# Reshaping a nanobody against an Anaeromyxobacter immunity repressor

The target is an immunity repressor protein from Anaeromyxobacter, or possibly one domain of it.

Target sequence: MATKTKTQRDPRREELRRLGERVREHRRGRGMTQEALAEALDLSVAYVSLIERGGRNPPYTTVVAIARALGIPATRIVAED

Starting nanobody: QVQLVESGGGLVQAGGTLKLSCAASGSSGIILRMAWYRQAPGKQRELVASIALSGSTRYADSVKGRFTISKDNAENTLYLRMNSLKPEDTAVYYCKAAVYESGSFYDYWGQGTQVTVSS

Folding the sequences together gives this model.
Amino acid sequence: MATKTKTQRDPRREELRRLGERVREHRRGRGMTQEALAEALDLSVAYVSLIERGGRNPPYTTVVAIARALGIPATRIVAED
Amino acid sequence: QVQLVESGGGLVQAGGTLKLSCAASGSSGIILRMAWYRQAPGKQRELVASIALSGSTRYADSVKGRFTISKDNAENTLYLRMNSLKPEDTAVYYCKAAVYESGSFYDYWGQGTQVTVSS
């Protein structure tokens, strides 16, 4: 059986899931829908949804933009707990 | 309710500079994005520049490199610095705020400020 070559997505799946959960938690804490956050970020709702479900590894600049839109420091999105 | 008051318009010679301001007051929601639109006589209102809450900006191709949108978060004031003005920039410039209130999206508009560029 052929072994798949590892890619950028594999050992970090849980980290992306938790990052997405923190985005969702802070978004909800601010009373925003995914649509409102997407508008605040100038991104699509689909892209916001992907990030929140851990289906995307957002670039650093997107993480900073999310933090700014939510009115929080980026550490609340990227740090555990 | 959000009120938007524009200022800074006027008459300027081609090649000149103007800085438009839009003061936003009153709010029961989250301002998600602010923008400048313009409407020249006989033309449709068009987007000039926008700035999202995140700081992400967009510009019409016709103004890229000449105009700069910015926002002062402390004063809740939107700016448009217009350099290298051309007669075709002559228009009424409108401030717009896209606001999220109680689960709904609303657009608020200012009354506009006239910019006239003479050759």
């Amino acid at each position: 059986m052929a072994t798949k070559t590892k890619t950028q997505r594999d050992p970090r799946r849980e980290e992306l899931r938790r990052l997405g959960e923190r985005v969702r938690e802070h978004r909800r804490g601010r009373g925003m829908t995914q649509e409102a956050l997407a508008e605040a970020l100038d991104l699509s709702v689909a892209y916001v949804s992907l990030i929140e479900r851990g289906g995307r590894n957002p670039p650093y600049t997107t993480v900073v933009a999310i933090a700014r839109a939510l009115g929080i420091p980026a550490t609340r999105i990227v740090a555990e707990d | 309710q959000v009120q938007l008051v524009e200022s800074g318009g006027g008459l300027v010679q081609a090649g000149g500079t103007l800085k438009l301001s839009c003061a936003a007051s009153g709010s029961s929601g989250i301002i998600l994005r602010m923008a400048w639109y313009r409407q020249a006589p006989g033309k449709q209102r068009e987007l000039v520049a926008s700035i999202a809450l995140s700081g992400s900006t967009r510009y019409a191709d016709s103004v890229k490199g000449r105009f700069t949108i910015s926002k002062d978060n402390a004063e809740n004031t939107l700016y448009l610095r217009m350099n290298s003005l051309k007669p075709e920039d002559t228009a009424v410039y409108y401030c717009k705020a896209a606001v999220y209130e109680s689960g709904s999206f609303y657009d608020y508009w200012g009354q506009g400020t006239q910019v006239t560029v003479s050759s």

The target's site spans helical residues Arg30, Glu35, Ala36, Glu39, Ala40, Leu41, Ala65, Arg68 and Ala69, and loop residues Gly31, Met32, Thr33 and Asp42. Numbering runs sequentially along each chain and follows no antibody scheme.

Every structure and binding outcome here is computed, and none has been measured. Each step makes replacements in the incumbent, the best nanobody so far.

## Step 1: tyrosine in place of Arg33, glutamine in place of Arg58, phenylalanine in place of Tyr100

Arg33 in CDR1 forms salt bridges with the target's Glu39 and Asp42, Arg58 in CDR2 pairs with Asp42, and Tyr100 in CDR3 rests on Ala36. What do these replacements do?

Result: Predicted binding is much weaker, and no reliable pose emerges. Removing both positive charges beside an acidic patch is the likely cause, though no replacement is tested alone.

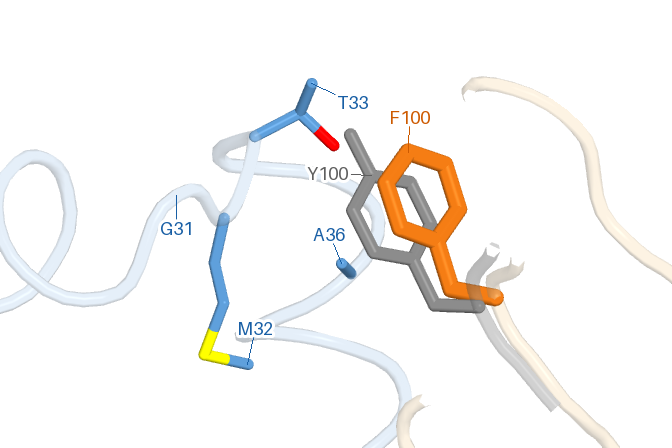
Phenylalanine in place of Tyr100, overlaid on the incumbent's pose near target Gly31, Met32, Thr33 and Ala36, with the old side chain gray, the new orange and the target blue. Throughout, dashed lines are the polar contacts of just the one model drawn; some don't hold up in repeat predictions, and the text doesn't count them.

## Step 2: glutamate in place of Ile30, aspartate in place of Ser54

Ile30 in CDR1 touches the target's Met32. Ser54 in CDR2 hydrogen-bonds to target Ala40 and Arg68 and nestles against Leu41 and Ala65. How do acids fare here?

Result: The variant comes out far behind in the prediction, with no dependable placement. Charged groups probably suit these largely nonpolar contacts poorly.

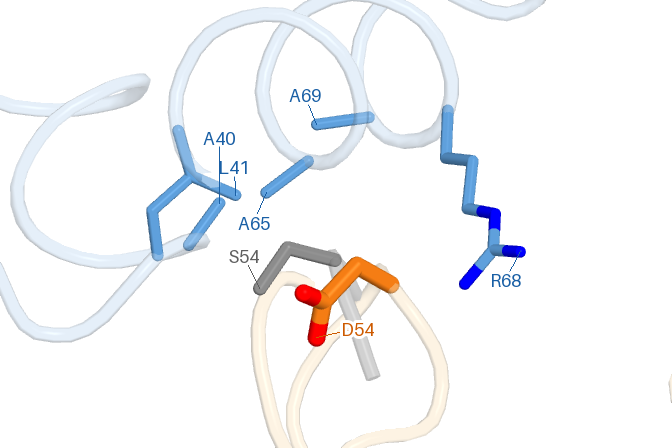
Aspartate in place of Ser54, near target Ala40, Leu41, Ala65 and Arg68.

## Step 3: proline in place of Leu53, phenylalanine in place of Tyr100

Leu53 in CDR2 makes a backbone hydrogen bond with the target's Ala40 and lies against Ala40 and Ala69. Tyr100 touches target Ala36. What happens to the fit?

Result: This is expected to be a much weaker binder, and its pose is uncertain. Proline lacks an amide hydrogen and restricts the backbone, which could disrupt the pairing with Ala40.

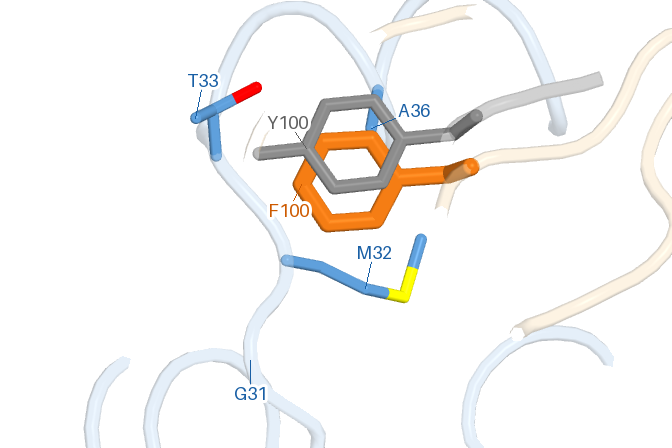
Phenylalanine in place of Tyr100, beside target Gly31, Met32, Thr33 and Ala36.

## Step 4: tryptophan in place of Leu32, tyrosine in place of Leu53 and Phe105

Leu32 in CDR1 covers the target's Ala36, Glu39 and Ala40; Leu53 meets Ala40 and Ala69; Phe105 in CDR3 lies over Glu35 and Ala36. How does extra bulk fare?

Result: Predicted binding is far weaker, without a trustworthy pose. The rings at 32 and 53 may crowd a helix face that the leucines already fit closely.

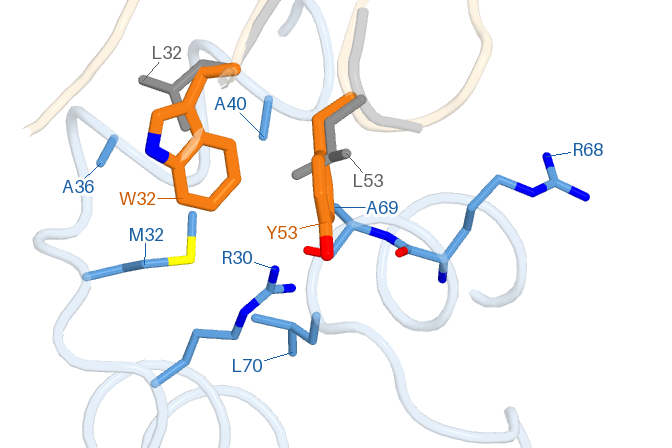
Tryptophan in place of Leu32 and tyrosine in place of Leu53, overlaid on the incumbent's pose near target Met32, Ala36, Ala40 and Ala69.

## Step 5: aspartate in place of Ser54, proline in place of Gly55

Ser54 bonds to the target's Ala40 and Arg68, while Gly55 only grazes Arg68. How does CDR2 respond?

Result: The design falls far behind in the prediction and cannot be placed reliably. Aspartate may fit poorly, and proline may distort the turn.

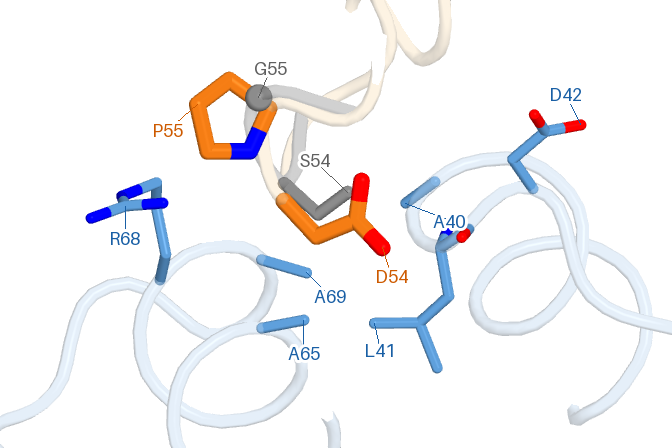
Aspartate in place of Ser54 and proline in place of Gly55, overlaid on the incumbent's pose near target Ala40, Leu41 and Arg68.

## Step 6: alanine in place of Ser56, threonine in place of Ala98

Ser56 in CDR2 hydrogen-bonds to the target's Asp42, and Ala98 in CDR3 brushes Glu39. What follows from this pair?

Result: Predicted binding is stronger, and both replacements enter the incumbent. Ala56 gives up the hydrogen bond and only skims target Leu41 and Asp42. Thr98 still just brushes Glu39, which the binder's Phe105 now reaches. These contacts do not clearly explain the gain.

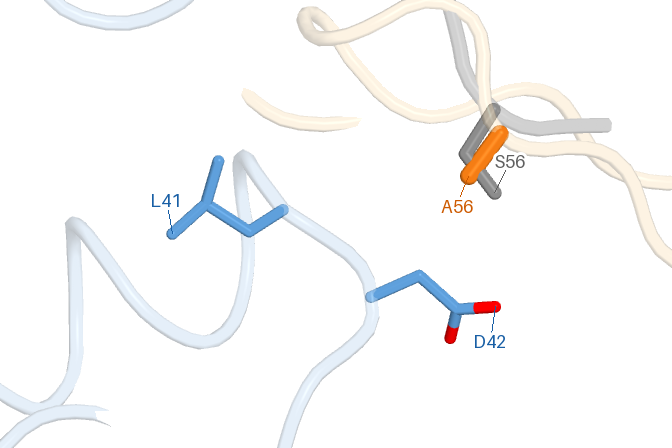
Alanine in place of Ser56, beside target Leu41 and Asp42.

## Step 7: valine in place of Leu53, methionine in place of Tyr100

Leu53 lies against the target's Ala40 and Ala69. Tyr100 now touches target Met32 and Ala36 and hydrogen-bonds to Gly31's backbone. How does the variant compare?

Result: It is expected to be a weaker binder. Val53 keeps leucine's partners, Met100 loses the Gly31 bond, and the binder's Ile30 leaves target Arg30 and Met32. A shorter branch and a missing ring may loosen the packing.

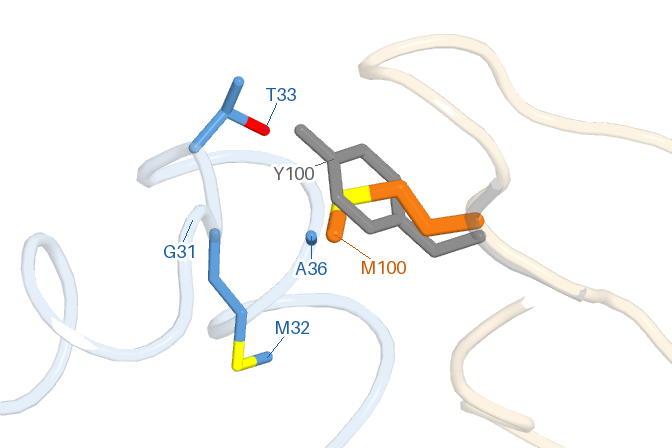
Methionine in place of Tyr100, beside target Gly31, Met32, Thr33 and Ala36.

## Step 8: lysine in place of Arg33, phenylalanine in place of Tyr100

Arg33 pairs with the target's Glu39 and Asp42 and bonds to Glu39's backbone, while Tyr100 bonds to Gly31. Do such conservative replacements matter?

Result: The variant comes out ahead in the prediction and becomes the incumbent. Those backbone hydrogen bonds disappear, but Lys33 keeps the salt bridges, and Phe100 adds target Thr33 to Met32 and Ala36. Charge and close packing may matter more here, although either replacement could be responsible.

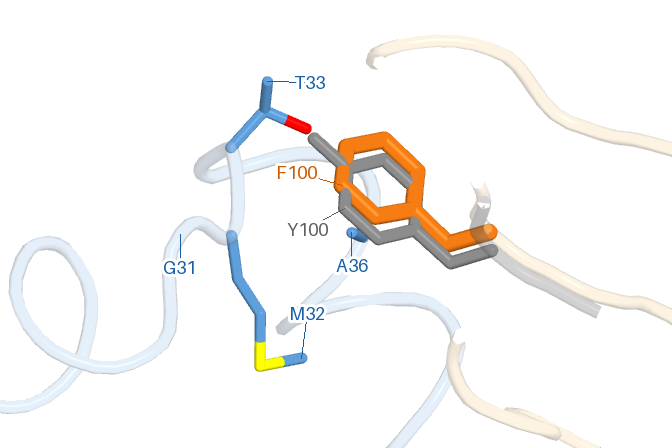
Phenylalanine in place of Tyr100, beside target Gly31, Met32, Thr33 and Ala36.

## Step 9: arginine in place of Lys33, tyrosine in place of Phe100, glycine in place of Ser102

Lys33 pairs with the target's Glu39 and Asp42, and Phe100 covers Met32, Thr33 and Ala36. Ser102 in CDR3 has no stable contact. Which way does the prediction move?

Result: Predicted binding is weaker. Arg33 regains its backbone bond, Tyr100 loses target Thr33, and Gly102 has no lasting partner. Poorer ring packing or a more flexible loop could contribute.

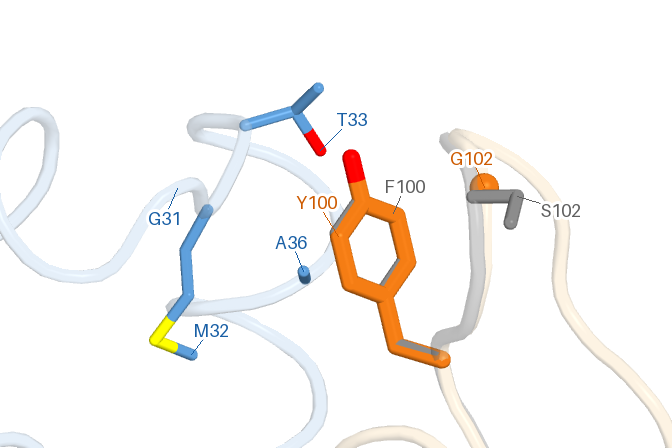
Tyrosine in place of Phe100 and glycine in place of Ser102, with target Gly31, Met32, Thr33 and Ala36.

## Step 10: lysine in place of Arg58, asparagine in place of Phe105

Arg58 forms a salt bridge with the target's Asp42, and Phe105 lies across Glu35, Ala36 and Glu39. What is the effect?

Result: Predicted binding is about level, so the incumbent stays. Lys58 preserves the salt bridge, Asn105 hardly reaches the helix, and Phe100 gains target Gly31. The ring at 105 appears dispensable.

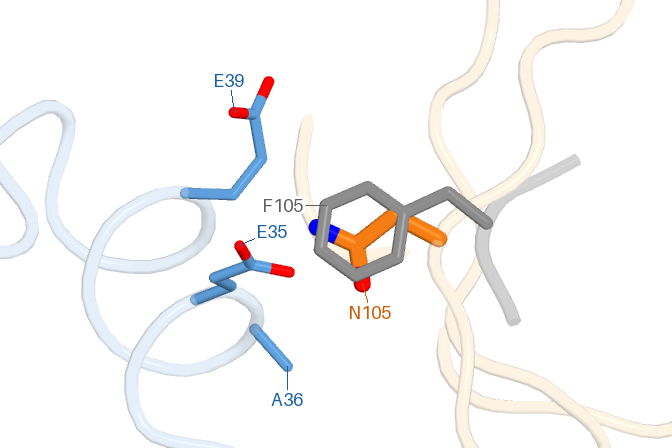
Asparagine in place of Phe105, beside target Glu35, Ala36 and Glu39.

## Step 11: arginine in place of Gly55 and Ser102, asparagine in place of Phe105

Neither Gly55 nor Ser102 has a steady partner, while Phe105 covers the target's Glu35, Ala36 and Glu39. How does this combination fare?

Result: It is expected to be a stronger binder, and all three replacements carry forward. Arg55 lies against target Arg68 despite their like charges, Arg102 makes no stable contact, and Asn105 only grazes the helix. Phe100 gains target Gly31, while Arg58 loses its packing on Asp42. The new packing, or added positive charge near an acidic site, may help, but the cause is not isolated.

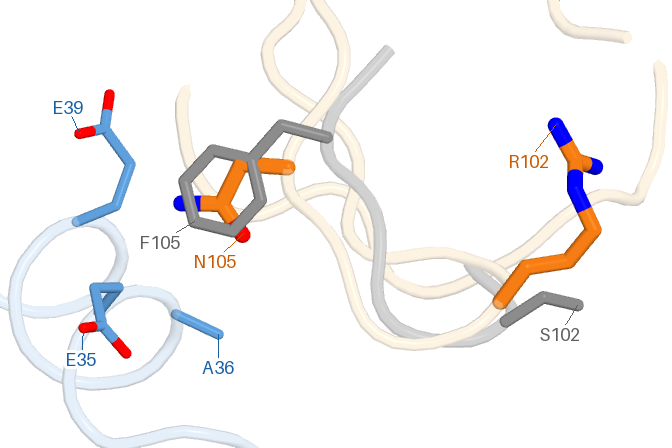
Asparagine in place of Phe105 and arginine in place of Ser102, with target Glu35, Ala36 and Glu39.

## Step 12: arginine in place of Lys33, tyrosine in place of Phe100

Lys33 bridges the target's Glu39 and Asp42, and Phe100 spans Gly31, Met32, Thr33 and Ala36. What do the original residues do in this setting?

Result: The variant comes out behind in the prediction. Hydrogen bonds to the backbones of target Glu39 and Gly31 return, while the binder's Ile30 loses Met32. Extra hydrogen bonds need not pay, perhaps because polar groups must shed water to form them.

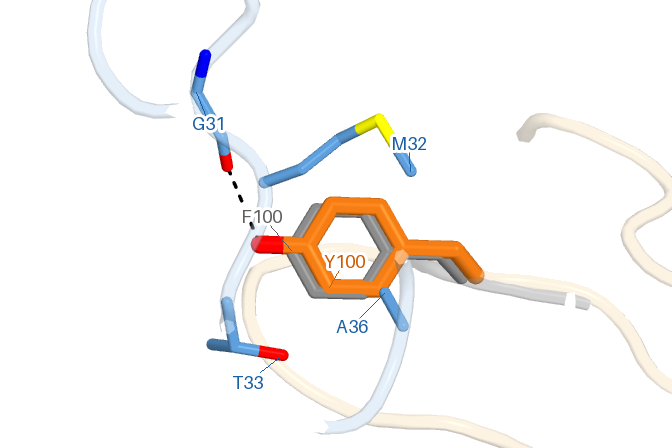
Tyrosine in place of Phe100, beside target Gly31, Met32, Thr33 and Ala36.

## Step 13: tryptophan in place of Leu53, tyrosine in place of Ser54, valine in place of Arg55

Leu53 and Ser54 bond to the target's Ala40, and Arg55 leans on Arg68. What does this rebuilt CDR2 do?

Result: Predicted binding is much weaker, and no convincing pose is found. Large rings probably cannot fit where the two backbones meet.

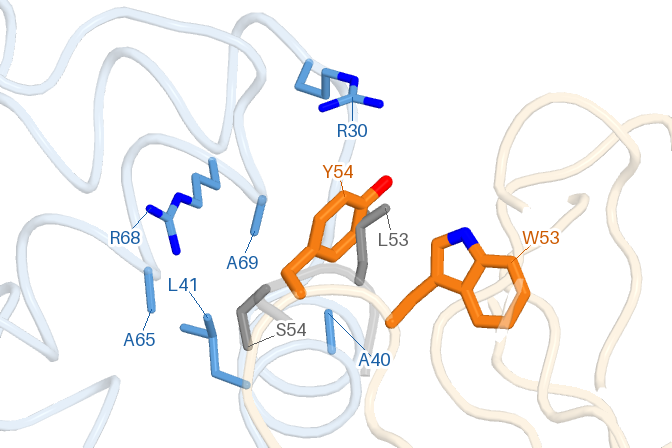
Tyrosine in place of Ser54 and tryptophan in place of Leu53, near target Ala40, Leu41, Ala65 and Ala69.

## Step 14: tyrosine in place of Leu53, alanine in place of Ser54, leucine in place of Phe100

Leu53 meets the target's Ala40 and Ala69, Ser54 bonds to Ala40 and Arg68, and Phe100 spans Gly31 to Thr33 plus Ala36. What is the outcome?

Result: A far weaker binder is expected. Tyr53 keeps leucine's partners, but Ala54 loses the hydroxyl's bond to target Ala40 and the backbone bond to Arg68. Leu100 loses target Gly31 and Thr33, and Ile30 loses Met32. These losses probably add up.

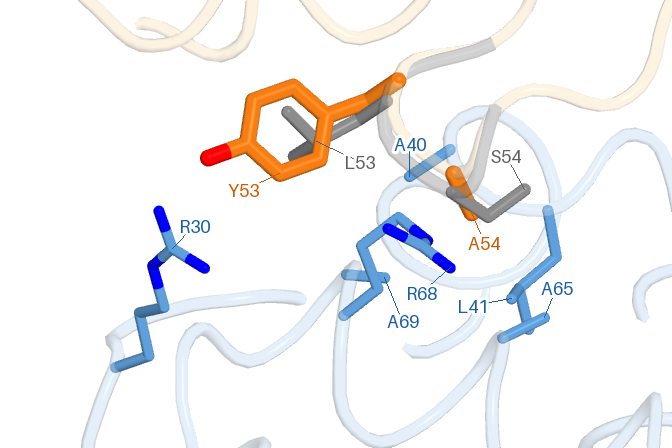
Alanine in place of Ser54 and tyrosine in place of Leu53, near target Ala40, Leu41, Arg68 and Ala69.

## Step 15: tyrosine in place of Leu53, tryptophan in place of Phe100

Leu53 sits against the target's Ala40 and Ala69, and Phe100 against Gly31, Met32, Thr33 and Ala36. How do larger side chains compare?

Result: They come out far behind in the prediction. Tyr53 reaches target Arg68, while Ser54 loses its bond to that residue and Arg55 its packing. Trp100 loses target Thr33, and Ile30 loses Met32. Despite added packing on target Asp42, the bulk seems to displace useful neighbors.

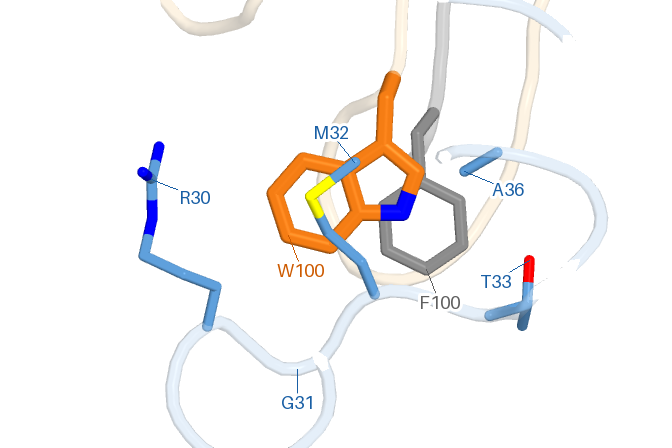
Tryptophan in place of Phe100, near target Arg30, Gly31, Met32, Thr33 and Ala36.

## Step 16: proline in place of Lys33, phenylalanine in place of Arg55

Lys33 pairs with the target's Glu39 and Asp42, and Arg55 touches Arg68. What do uncharged residues do here?

Result: Predicted binding is far weaker, with the pose unresolved. Proline cannot form lysine's salt bridges and may strain the backbone; phenylalanine's share is unknown.

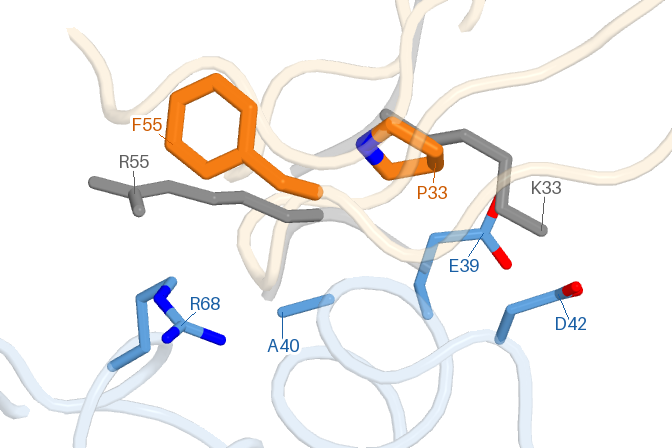
Proline in place of Lys33 and phenylalanine in place of Arg55, overlaid on the incumbent's pose near target Glu39, Asp42 and Arg68.

## Step 17: glutamine in place of Leu53, leucine in place of Arg55

Leu53 contacts the target's Ala40 and Ala69, while Arg55 sits near the like-charged Arg68. Where does this pair land?

Result: It comes out behind in the prediction. Both positions keep their partners and the charge repulsion disappears, so the contacts leave the decline unexplained. Polar glutamine may suit the alanines less well.

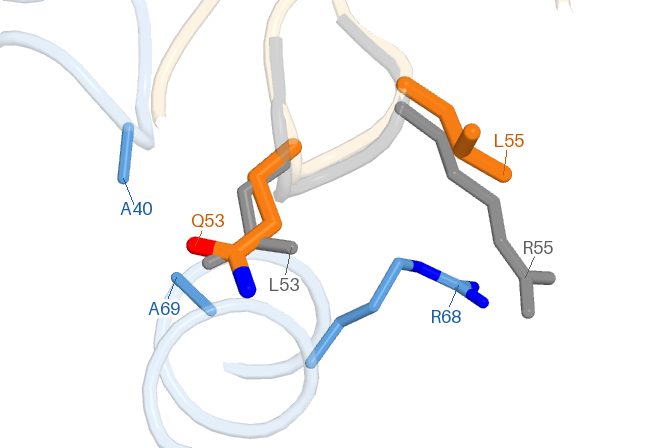
Glutamine in place of Leu53 and leucine in place of Arg55, near target Ala40, Arg68 and Ala69.

## Step 18: serine in place of Leu32, tryptophan in place of Ser54, methionine in place of Asn105

Leu32 covers the target's Ala36, Glu39 and Ala40, Ser54 tucks against Leu41 and Ala65, and Asn105 skims Glu35, Ala36 and Glu39. How does redistributing bulk fare?

Result: The variant is expected to be a much weaker binder and has no reliable pose. Ser32 probably leaves a gap, while Trp54 overfills a tight space.

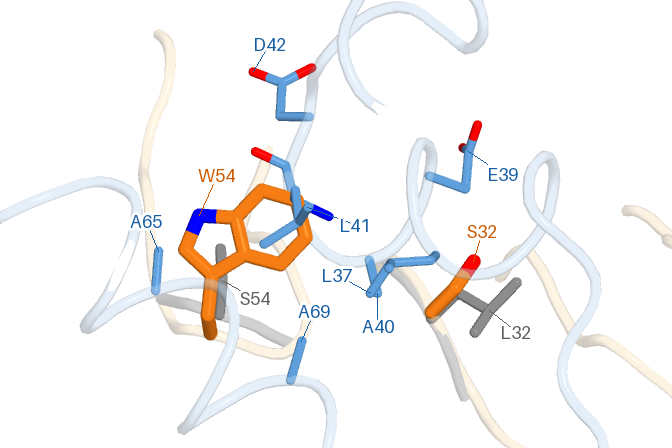
Tryptophan in place of Ser54 and serine in place of Leu32, overlaid on the incumbent's pose near target Glu39, Ala40, Leu41 and Ala65.

## The final nanobody

The best design comes from step 11 and carries Lys33, Arg55, Ala56, Thr98, Phe100, Arg102 and Asn105. Its predicted binding is much stronger than the starting nanobody's, and its interface is modelled with confidence.

Final sequence: QVQLVESGGGLVQAGGTLKLSCAASGSSGIILKMAWYRQAPGKQRELVASIALSRATRYADSVKGRFTISKDNAENTLYLRMNSLKPEDTAVYYCKATVFERGSNYDYWGQGTQVTVSS

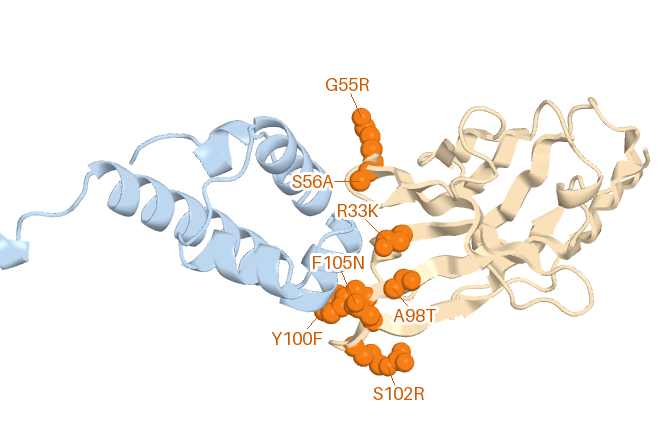
The final complex, with the target pale blue, the nanobody pale orange and side chains that differ from the start as orange spheres.

## What this target wants from a binder

The predictions favor a close fit around the target's Ala40. The binder's Leu32 and Leu53 supply medium-sized nonpolar side chains, while Ser54 offers a small hydroxyl and joins Leu53 in backbone bonding. The target's Glu39 and Asp42 call for positive charge: lysine at binder position 33, and arginine or lysine at 58. Phenylalanine at 100, favored together with Lys33, covers target Gly31, Met32, Thr33 and Ala36, with Ile30 also on Met32. Arginine at 55 is accommodated beside target Arg68, and position 105 needs no ring.

The predictions disfavor large rings at binder positions 32, 53 and 54, acids at 30 and 54, proline at 33, 53 and 55, and loss of the charge at 33. Because every step combines replacements, these preferences are inferences from groups of changes.